# Tuning a minibinder against ModC

Our target is ModC from Cyclobacteriaceae, the ATP-binding protein of a molybdenum transporter, or possibly one domain of it.

Here is its sequence: MIELSLKKALAGAEGKIALDISCQIQSGELVGLYGPSGAGKSSVLRMIAGLMRPDHGILAVGNETWIDTENKFFLKPEKRNIGMIFQEYSIFPNLTVYENLVFALDKGQDKSFVDELLNSIGMEKMAGQSPMKLSGGQKQRVALARAMVRKPKILLLDEPLSALDMEMRRNLQEYIVKFHREYGLTTLLVSHDASEISRMAQRVLVLENGQFSFDGKPESFFKTS

And here is our starting binder, with 63 residues and four helices: MTLEEIMELLDKVVAEGVHSGKTKKEIAKEVKKILKENKVEKEEEAFIYELLGGDPFEELLNQ

In silico complex, binder last:
């Protein structure tokens, strides 16, 4: 269970946003975070991951406090054990597929899990390949597997499909849902694409003017919008 | 250097280290030096460490 109440001033040349967000996300939910580019969606993910500090607020995950600004507490990112996929910088192009996954292992972790993940994404025969020889969809499957290497309970996806054609998007969506169910994940998917949210998510949080303006079923929001 | 240029450099450093048999600790020391020399901000540094395998302090210090 993720409980958050966070405030953050986001400054830019032309786009100041005062984030003031609150929500609860239950364990096992796949939740979409929807809104236009520049609405602060990536910043929400970064604050959950510990890659950005809020100005004020609380973040609790399960029975563990991750952020409490009033008590000056901030759990270090390395102790959060979150799987993340960024639109950019998802894999190392100069390492093989196998090397990318092994490099992400914790000290003492069994390498056999890498083989399991490669099988799960249908890429066991491509373990020795350079990412440069992969399609965009294959690269993102490797990135998904890499995010799962340390067996996180929370998966954060920052526009993971935006660079893919329609067929590749559909294929990767299936793998994300598969991993979400198989590993019992709590997943937060950032997207500006209503059809992706509608296909994948049980619930959507809509970010507008620094706040969640909607929290409910995707079909309730997108049919009235 | 831009974050993009730093990431390209880190890609090469990581790959060269892995292929030459360096430990993660040795690779992490080189990465840390590059980030310090290029005055990478704390938030960008944390992001880069997450890409390197998550638990960046343990991986960088104990490998």
């Amino acid at each position: 269970m993720i409980e958050l109440s966070l405030k953050k001033a986001l400054a830019g040349a032309e786009g100041k946003i005062a984030l003031d967000i609150s929500c609860q996300i239950q364990s096992g939910e796949l939740v979409g975070l929807y809104g236009p580019s520049g609405a602060g969606k990536s910043s929400v993910l970064r604050m959950i991951a510990g890659l950005m500090r809020p100005d004020h607020g609380i973040l609790a995950v399960g029975n563990e406090t991750w952020i409490d600004t009033e008590n000056k507490f901030f759990l270090k990112p390395e102790k959060r054990n979150i799987g993340m996929i960024f639109q950019e910088y998802s894999i190392f192009p100069n390492l093989t597929v196998y090397e990318n996954l092994v490099f992400a292992l914790d000290k003492g972790q069994d390498k056999s899990f890498v083989d399991e993940l490669l099988n799960s994404i249908g890429m066991e025969k491509m373990a020795g390949q350079s990412p440069m020889k992969l399609s965009g969809g294959q690269k993102q499957r490797v990135a998904l597997a890499r995010a799962m290497v340390r067996k996180p309970k929370i998966l954060l996806l920052d526009e993971p499909l935006s660079a893919l054609d329609m067929e590749m998007r559909r294929n990767l969506q299936e793998y994300i849902v598969k991993f979400h169910r198989e590993y019992g994940l709590t997943t937060l998917l950032v997207s500006h694409d209503a059809s992706e949210i509608s296909r994948m998510a049980q619930r959507v949080l809509v970010l507008e003017n620094g706040q969640f303006s909607f929290d409910g079923k995707p079909e309730s929001f997108f049919k009235t919008s | 250097m831009t974050l993009e240029e730093i990431m390209e450099l880190l890609d090469k450093v990581v790959a060269e280290g892995v292929h030459s048999g360096k430990t993660k600790k040795e690779i992490a020391k080189e990465v840390k030096k590059i980030l310090k020399e290029n005055k990478v901000e704390k938030e960008e540094e944390a992001f880069i460490y997450e890409l390197l395998g998550g638990d960046p302090f343990e991986e960088l210090l104990n490998q």

The site spans several of the target's helices and loops. It holds the aromatic residues F86, Y89, F92 and F103, with charged ones such as R46, E78, E99, R146 and R150 around them.

Every structure and effect on binding you will meet is a prediction, presumably a reasonable guess, and none is a measurement. Each trial mutates the best binder so far, which we call the parent.

## Trial 1: F47E

We begin on the binder's third helix, where F47 rests against the target's F86 and Y89. Our prediction for F47E is possibly no change in affinity, so the parent stays.

The glutamate finds no lasting partner. Elsewhere, binder E50 meets target L51, and binder E58 forms a salt bridge with target R150, which may offset the lost aromatic packing.

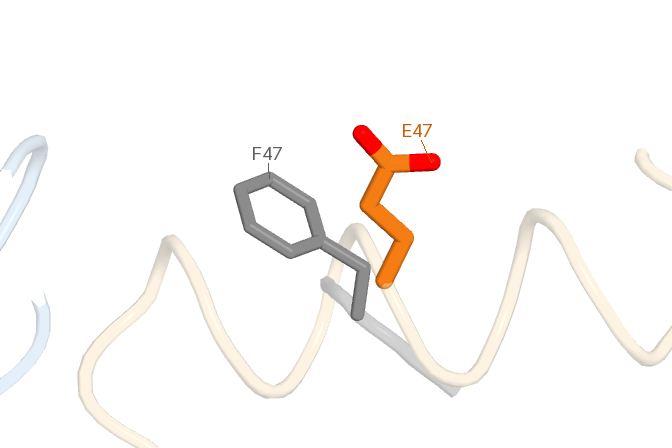
F47E, with the old binder laid onto the new pose, the old side chain gray and the new one orange; target residues would be blue, but none is close enough to draw. In every panel, a dashed line is a polar contact in that particular model; the text goes by what most predictions agree on, which may be fewer bonds.

## Trial 2: K24Y and E43D

Binder K24, on helix 2, packs against target F103 and hydrogen-bonds to the backbone of F103 and L105. E43, on helix 3, only grazes the target's L51, M52 and R53. With both mutations, the predicted hold is far looser, and we keep the parent.

No reliable binding arrangement emerges. Tyrosine probably cannot replace lysine's flexible reach to the backbone, though we cannot separate that from E43D.

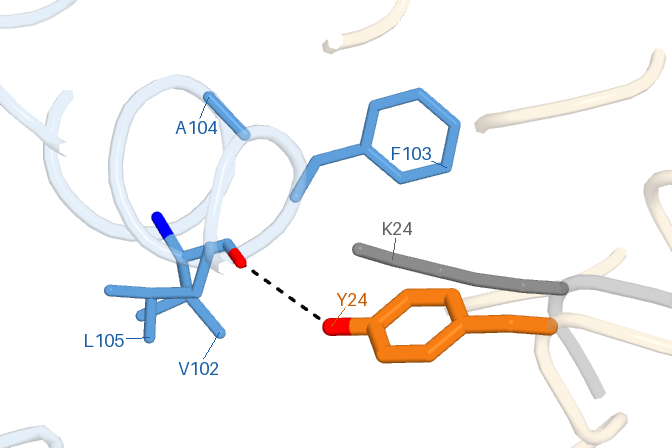
K24Y, with target V102, F103, A104 and L105.

## Trial 3: F47E, E50M and L51F

All three mutations sit on helix 3. Binder F47 and L51 both touch target F86 and Y89, and L51 hydrogen-bonds through its backbone to R146. Binder E50 just brushes target I82 and R150. Modelled engagement improves greatly, and this becomes the parent.

Now E47 forms a salt bridge with target R46 while lying against the target's L51, F86 and Y89. M50 covers target A49, L51 and F86. F51 keeps the old leucine's contacts and reaches target S90 and F92 too. On helix 1, D11 gains a hydrogen bond to target N94.

Fuller coverage of the hydrophobic surface, with a charge pair beside it, plausibly explains the gain. F47E alone was neutral, so its companions seem necessary, but we cannot divide the credit.

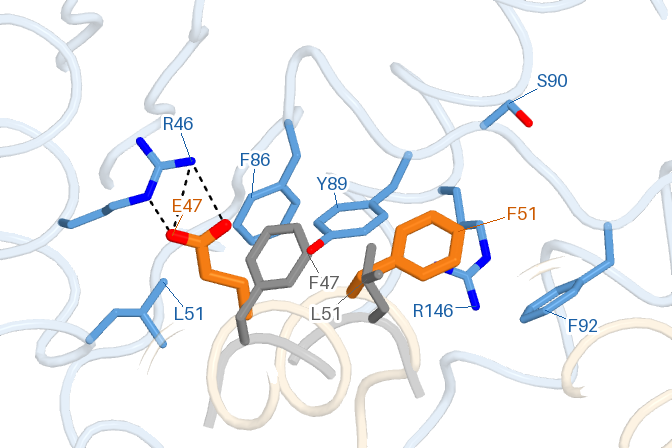
L51F and F47E, with target R46, L51, F86, Y89, S90, F92 and R146.

## Trial 4: K24V, L52V and G53R

Binder K24 holds the target backbone at F103 and L105. L52, ending helix 3, touches target F92 and makes a backbone hydrogen bond to R146. G53, in the following loop, skims target F103 and A104. This trio yields a binder predicted to grip far less firmly, so we set it aside.

The binder shifts position. V24 still touches target F103 but cannot make lysine's hydrogen bonds, V52 no longer reaches F92, and R53 scarcely meets R146, a like charge. Any of these could contribute.

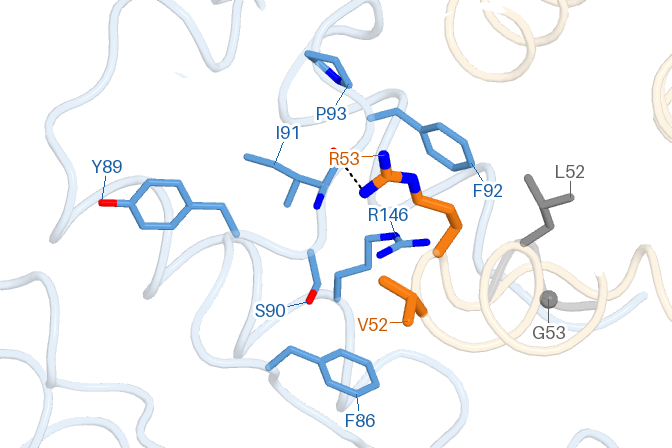
G53R and L52V, with the old binder laid onto the new pose, beside target F86, Y89, S90, I91, F92, P93 and R146.

## Trial 5: N62S

Out on helix 4, binder N62 touches target K76 and E78 and hydrogen-bonds to the latter. After N62S, the binder is expected to bind much as before, and the parent stays.

Serine keeps the hydrogen bond and gives up the packing, suggesting that a small polar group suffices here.

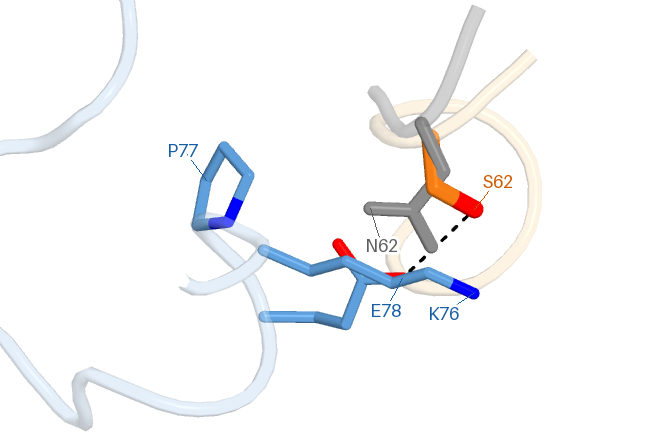
N62S, with target K76, P77 and E78.

## Trial 6: E58D and N62S

Binder E58, also on helix 4, lies against target E78 and R150, forming a salt bridge with the arginine near the like-charged D106. N62 contacts target K76 and E78. Given both mutations, predicted binding rises, and we have a new parent.

D58 keeps the salt bridge and the contact with E78, while S62 now touches only K76. Since N62S alone changed little, E58D seems responsible, at least alongside serine. A shorter acid may hold the bridge with less flexibility, but the contacts show no clear gain.

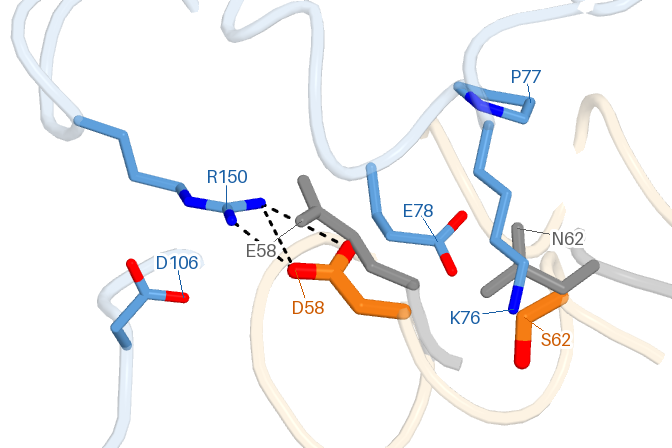
E58D and N62S, with target K76, P77, E78, D106 and R150.

## Trial 7: G53Q

The binder's loop residue G53 makes only glancing contact with target F103, A104 and R150. For G53Q, the prediction flags a possible affinity loss, so glycine stays.

Glutamine packs against target A104 and hydrogen-bonds to the backbone of R146, while binder L52 loses F103. So new contacts do not guarantee a gain. Perhaps this turn needs glycine's small size and backbone freedom, which would also fit the arginine in trial 4.

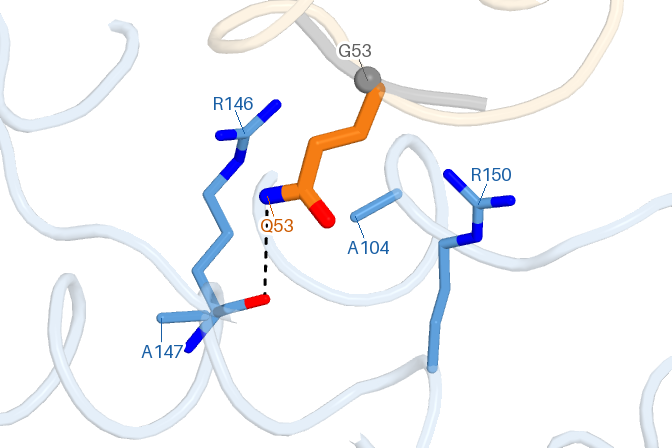
G53Q, with target A104, R146, A147 and R150.

## Trial 8: F51L and D58S

Binder F51 spans target F86, Y89, S90 and F92, with a backbone hydrogen bond to R146. D58 touches target E78 and pairs with R150. Mutating both makes the computed hold far looser, and the parent stands.

Leucine retains only F86 and Y89, serine has no steady partner, and binder D11 loses its hydrogen bonds to target N94. Reduced packing and the missing salt bridge are both plausible causes.

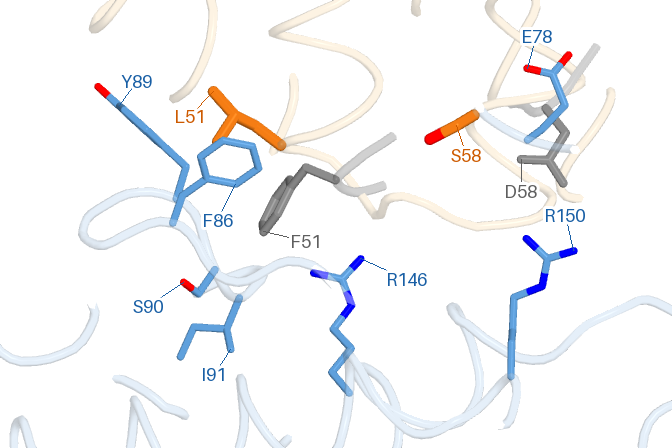
F51L and D58S, with target E78, F86, Y89, S90, I91, R146 and R150.

## Trial 9: M7N

Over on helix 1, binder M7 leans on target Y89. With M7N, predicted engagement falls below the parent's, so we keep methionine.

The shorter, polar asparagine makes no consistent contact. One turn along, D11 loses target F92 and its hydrogen bonds to N94. Methionine's contact with the ring may help seat this whole stretch of helix.

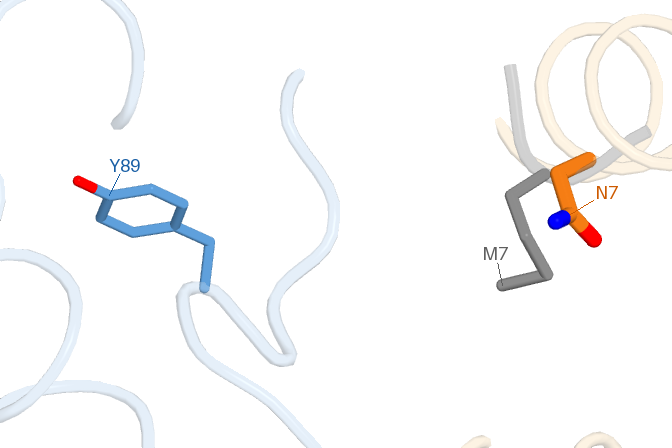
M7N, with target Y89.

## Trial 10: E43I, F57M and D58Y

Binder E43 hardly reaches target M52. On helix 4, F57 packs against target F103, and D58 touches E78 and pairs with R150. These mutations give a binder modelled to grip much less firmly, and we leave them behind.

The binder moves: Y58 lands on target S90, I43 and M57 have no stable partners, and M7 and D11 lose contacts. Removing helix 4's aromatic contact and salt bridge together may have unmoored it.

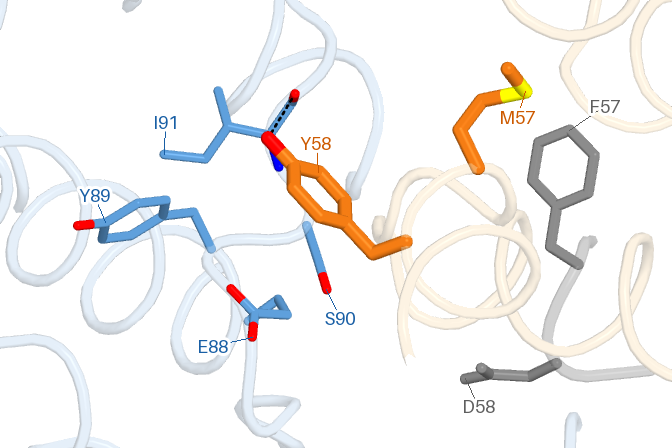
D58Y and F57M, with the old binder laid onto the new pose, beside target E88, Y89, S90 and I91.

## Trial 11: P56E

Binder P56, early in helix 4, has no regular contact with the target. After P56E, the binder is predicted to bind tighter, and it becomes the parent.

The glutamate itself only brushes target K107. But neighbouring D55 now packs against target D106 and makes a backbone hydrogen bond to it, and binder E47 hydrogen-bonds to target Y89. Binder L52 and S62 lose some packing. Replacing proline may let the backbone settle differently, perhaps helped by attraction to the lysine.

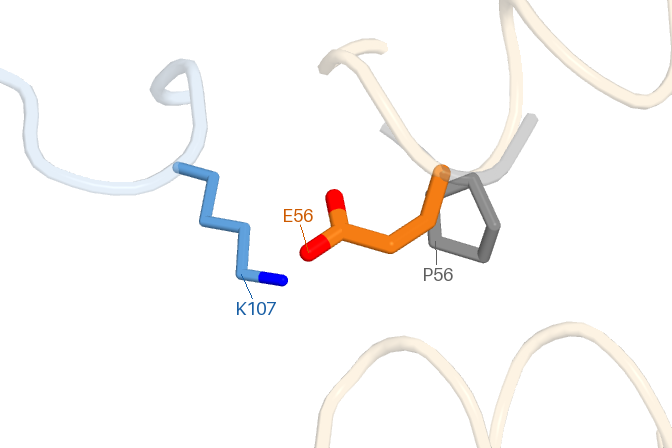
P56E, with target K107.

## Trial 12: L10E, V14F and E56Y

On helix 1, binder L10 grazes target F92, and V14 sits against F92 and F103. E56 lies at the fringe of target K107. With all three mutated, predicted binding drops sharply, and the parent remains.

We get no trustworthy placement of the binder. A charge beside F92, crowding at position 14 and the loss of the acid at 56 are all candidate explanations.

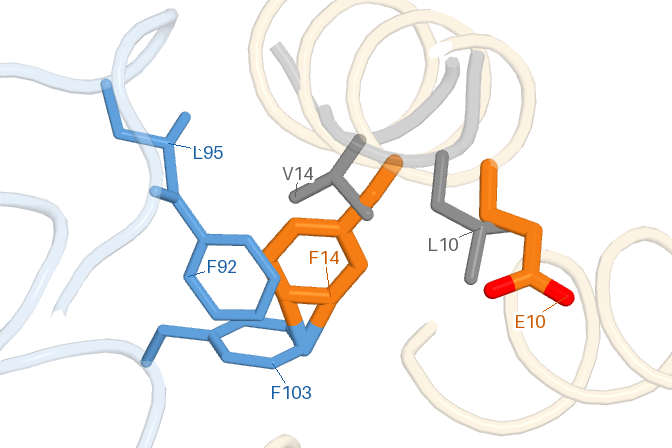
V14F and L10E, with target F92, L95 and F103.

## Trial 13: V14W

Now we mutate only binder V14, the residue against target F92 and F103. The prediction for V14W points to a large affinity loss, so valine stays.

Tryptophan touches both rings and adds target L95, but binder A15 loses L95 and binder F57 loses F103. The bulky ring seems to displace its neighbours, which would fit the phenylalanine in trial 12 too.

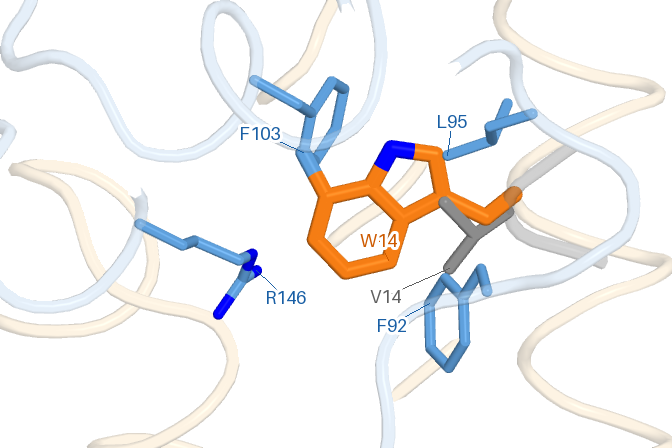
V14W, with target F92, L95, F103 and R146.

## Trial 14: E47F

Binder E47 lies along the target's R46, L51, F86 and Y89. Although near acidic E88, it forms a salt bridge with R46 and a hydrogen bond with Y89. Restoring phenylalanine loosens the predicted hold, so we keep glutamate.

The ring packs against target L51, F86 and Y89 but makes neither polar interaction. Compare trial 1, where glutamate had no partner and the two were about equal. Its value seems to depend on surroundings that let it reach R46 and Y89.

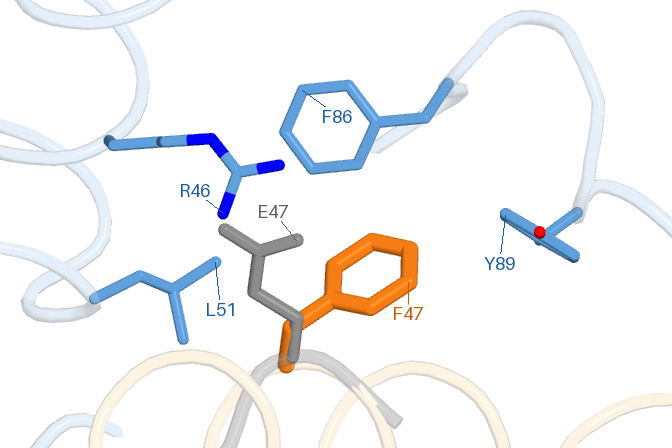
E47F, with target R46, L51, F86 and Y89.

## Trial 15: E47Y and E56Q

Binder E47 makes those polar links to target R46 and Y89, while E56 lightly touches K107. With both acids replaced, modelled engagement is greatly reduced, and the parent holds.

Y47 packs as phenylalanine did, again without the salt bridge. Q56 has no lasting contact, and binder D11 loses its hydrogen bond to the backbone of target N94. Both charges may matter, though the share due to E56Q is unknown.

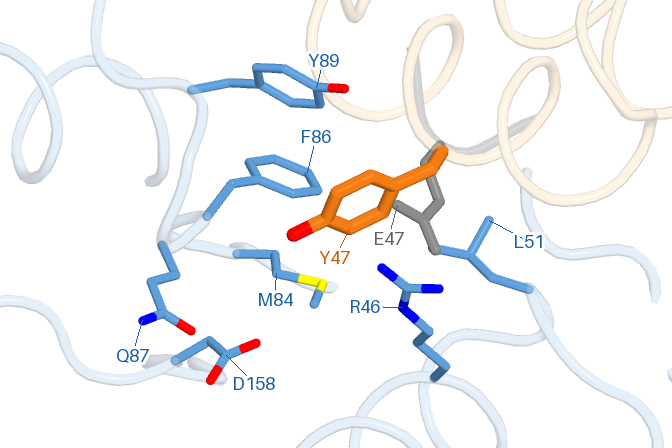
E47Y, with target R46, L51, M84, F86, Q87, Y89 and D158.

## What this target wants

Our best design comes from trial 11 and carries F47E, E50M, L51F, P56E, E58D and N62S. It is predicted to bind far better than the start, with a confidently modelled interface.

Here is its sequence: MTLEEIMELLDKVVAEGVHSGKTKKEIAKEVKKILKENKVEKEEEAEIYMFLGGDEFDELLSQ

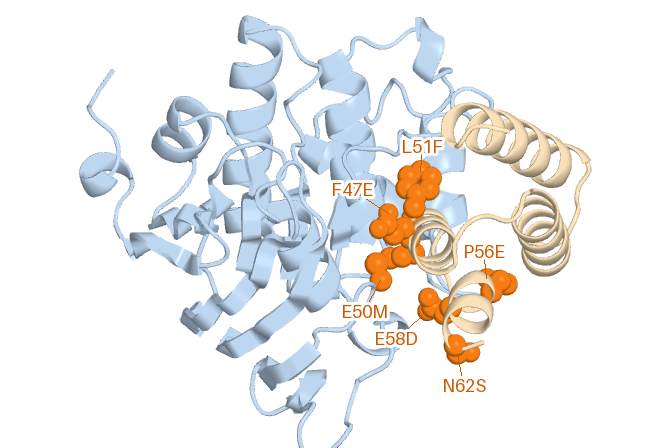
The final complex, with the target pale blue, the binder pale orange and side chains that differ from the start as orange spheres.

The predictions favor hydrophobic side chains sized to fit the target's aromatic surface. On the binder, that means methionine at 7 against Y89 and a compact valine at 14 against F92 and F103. The best design also has M50 and F51 over target F86, L52 on F92 and F57 on F103, though these were never mutated singly.

Around that core, the predictions favor polar residues with partners: binder E47 with target R46 and Y89, D58 with R150, and E56 near K107. Binder K24's hold on the target backbone and D11's hydrogen bonds to N94 also look worth preserving, on less direct evidence.

They disfavor bulk at binder position 14, a short polar residue at 7, long side chains in place of G53, and aromatic rings at 47 once the glutamate there has found its partners.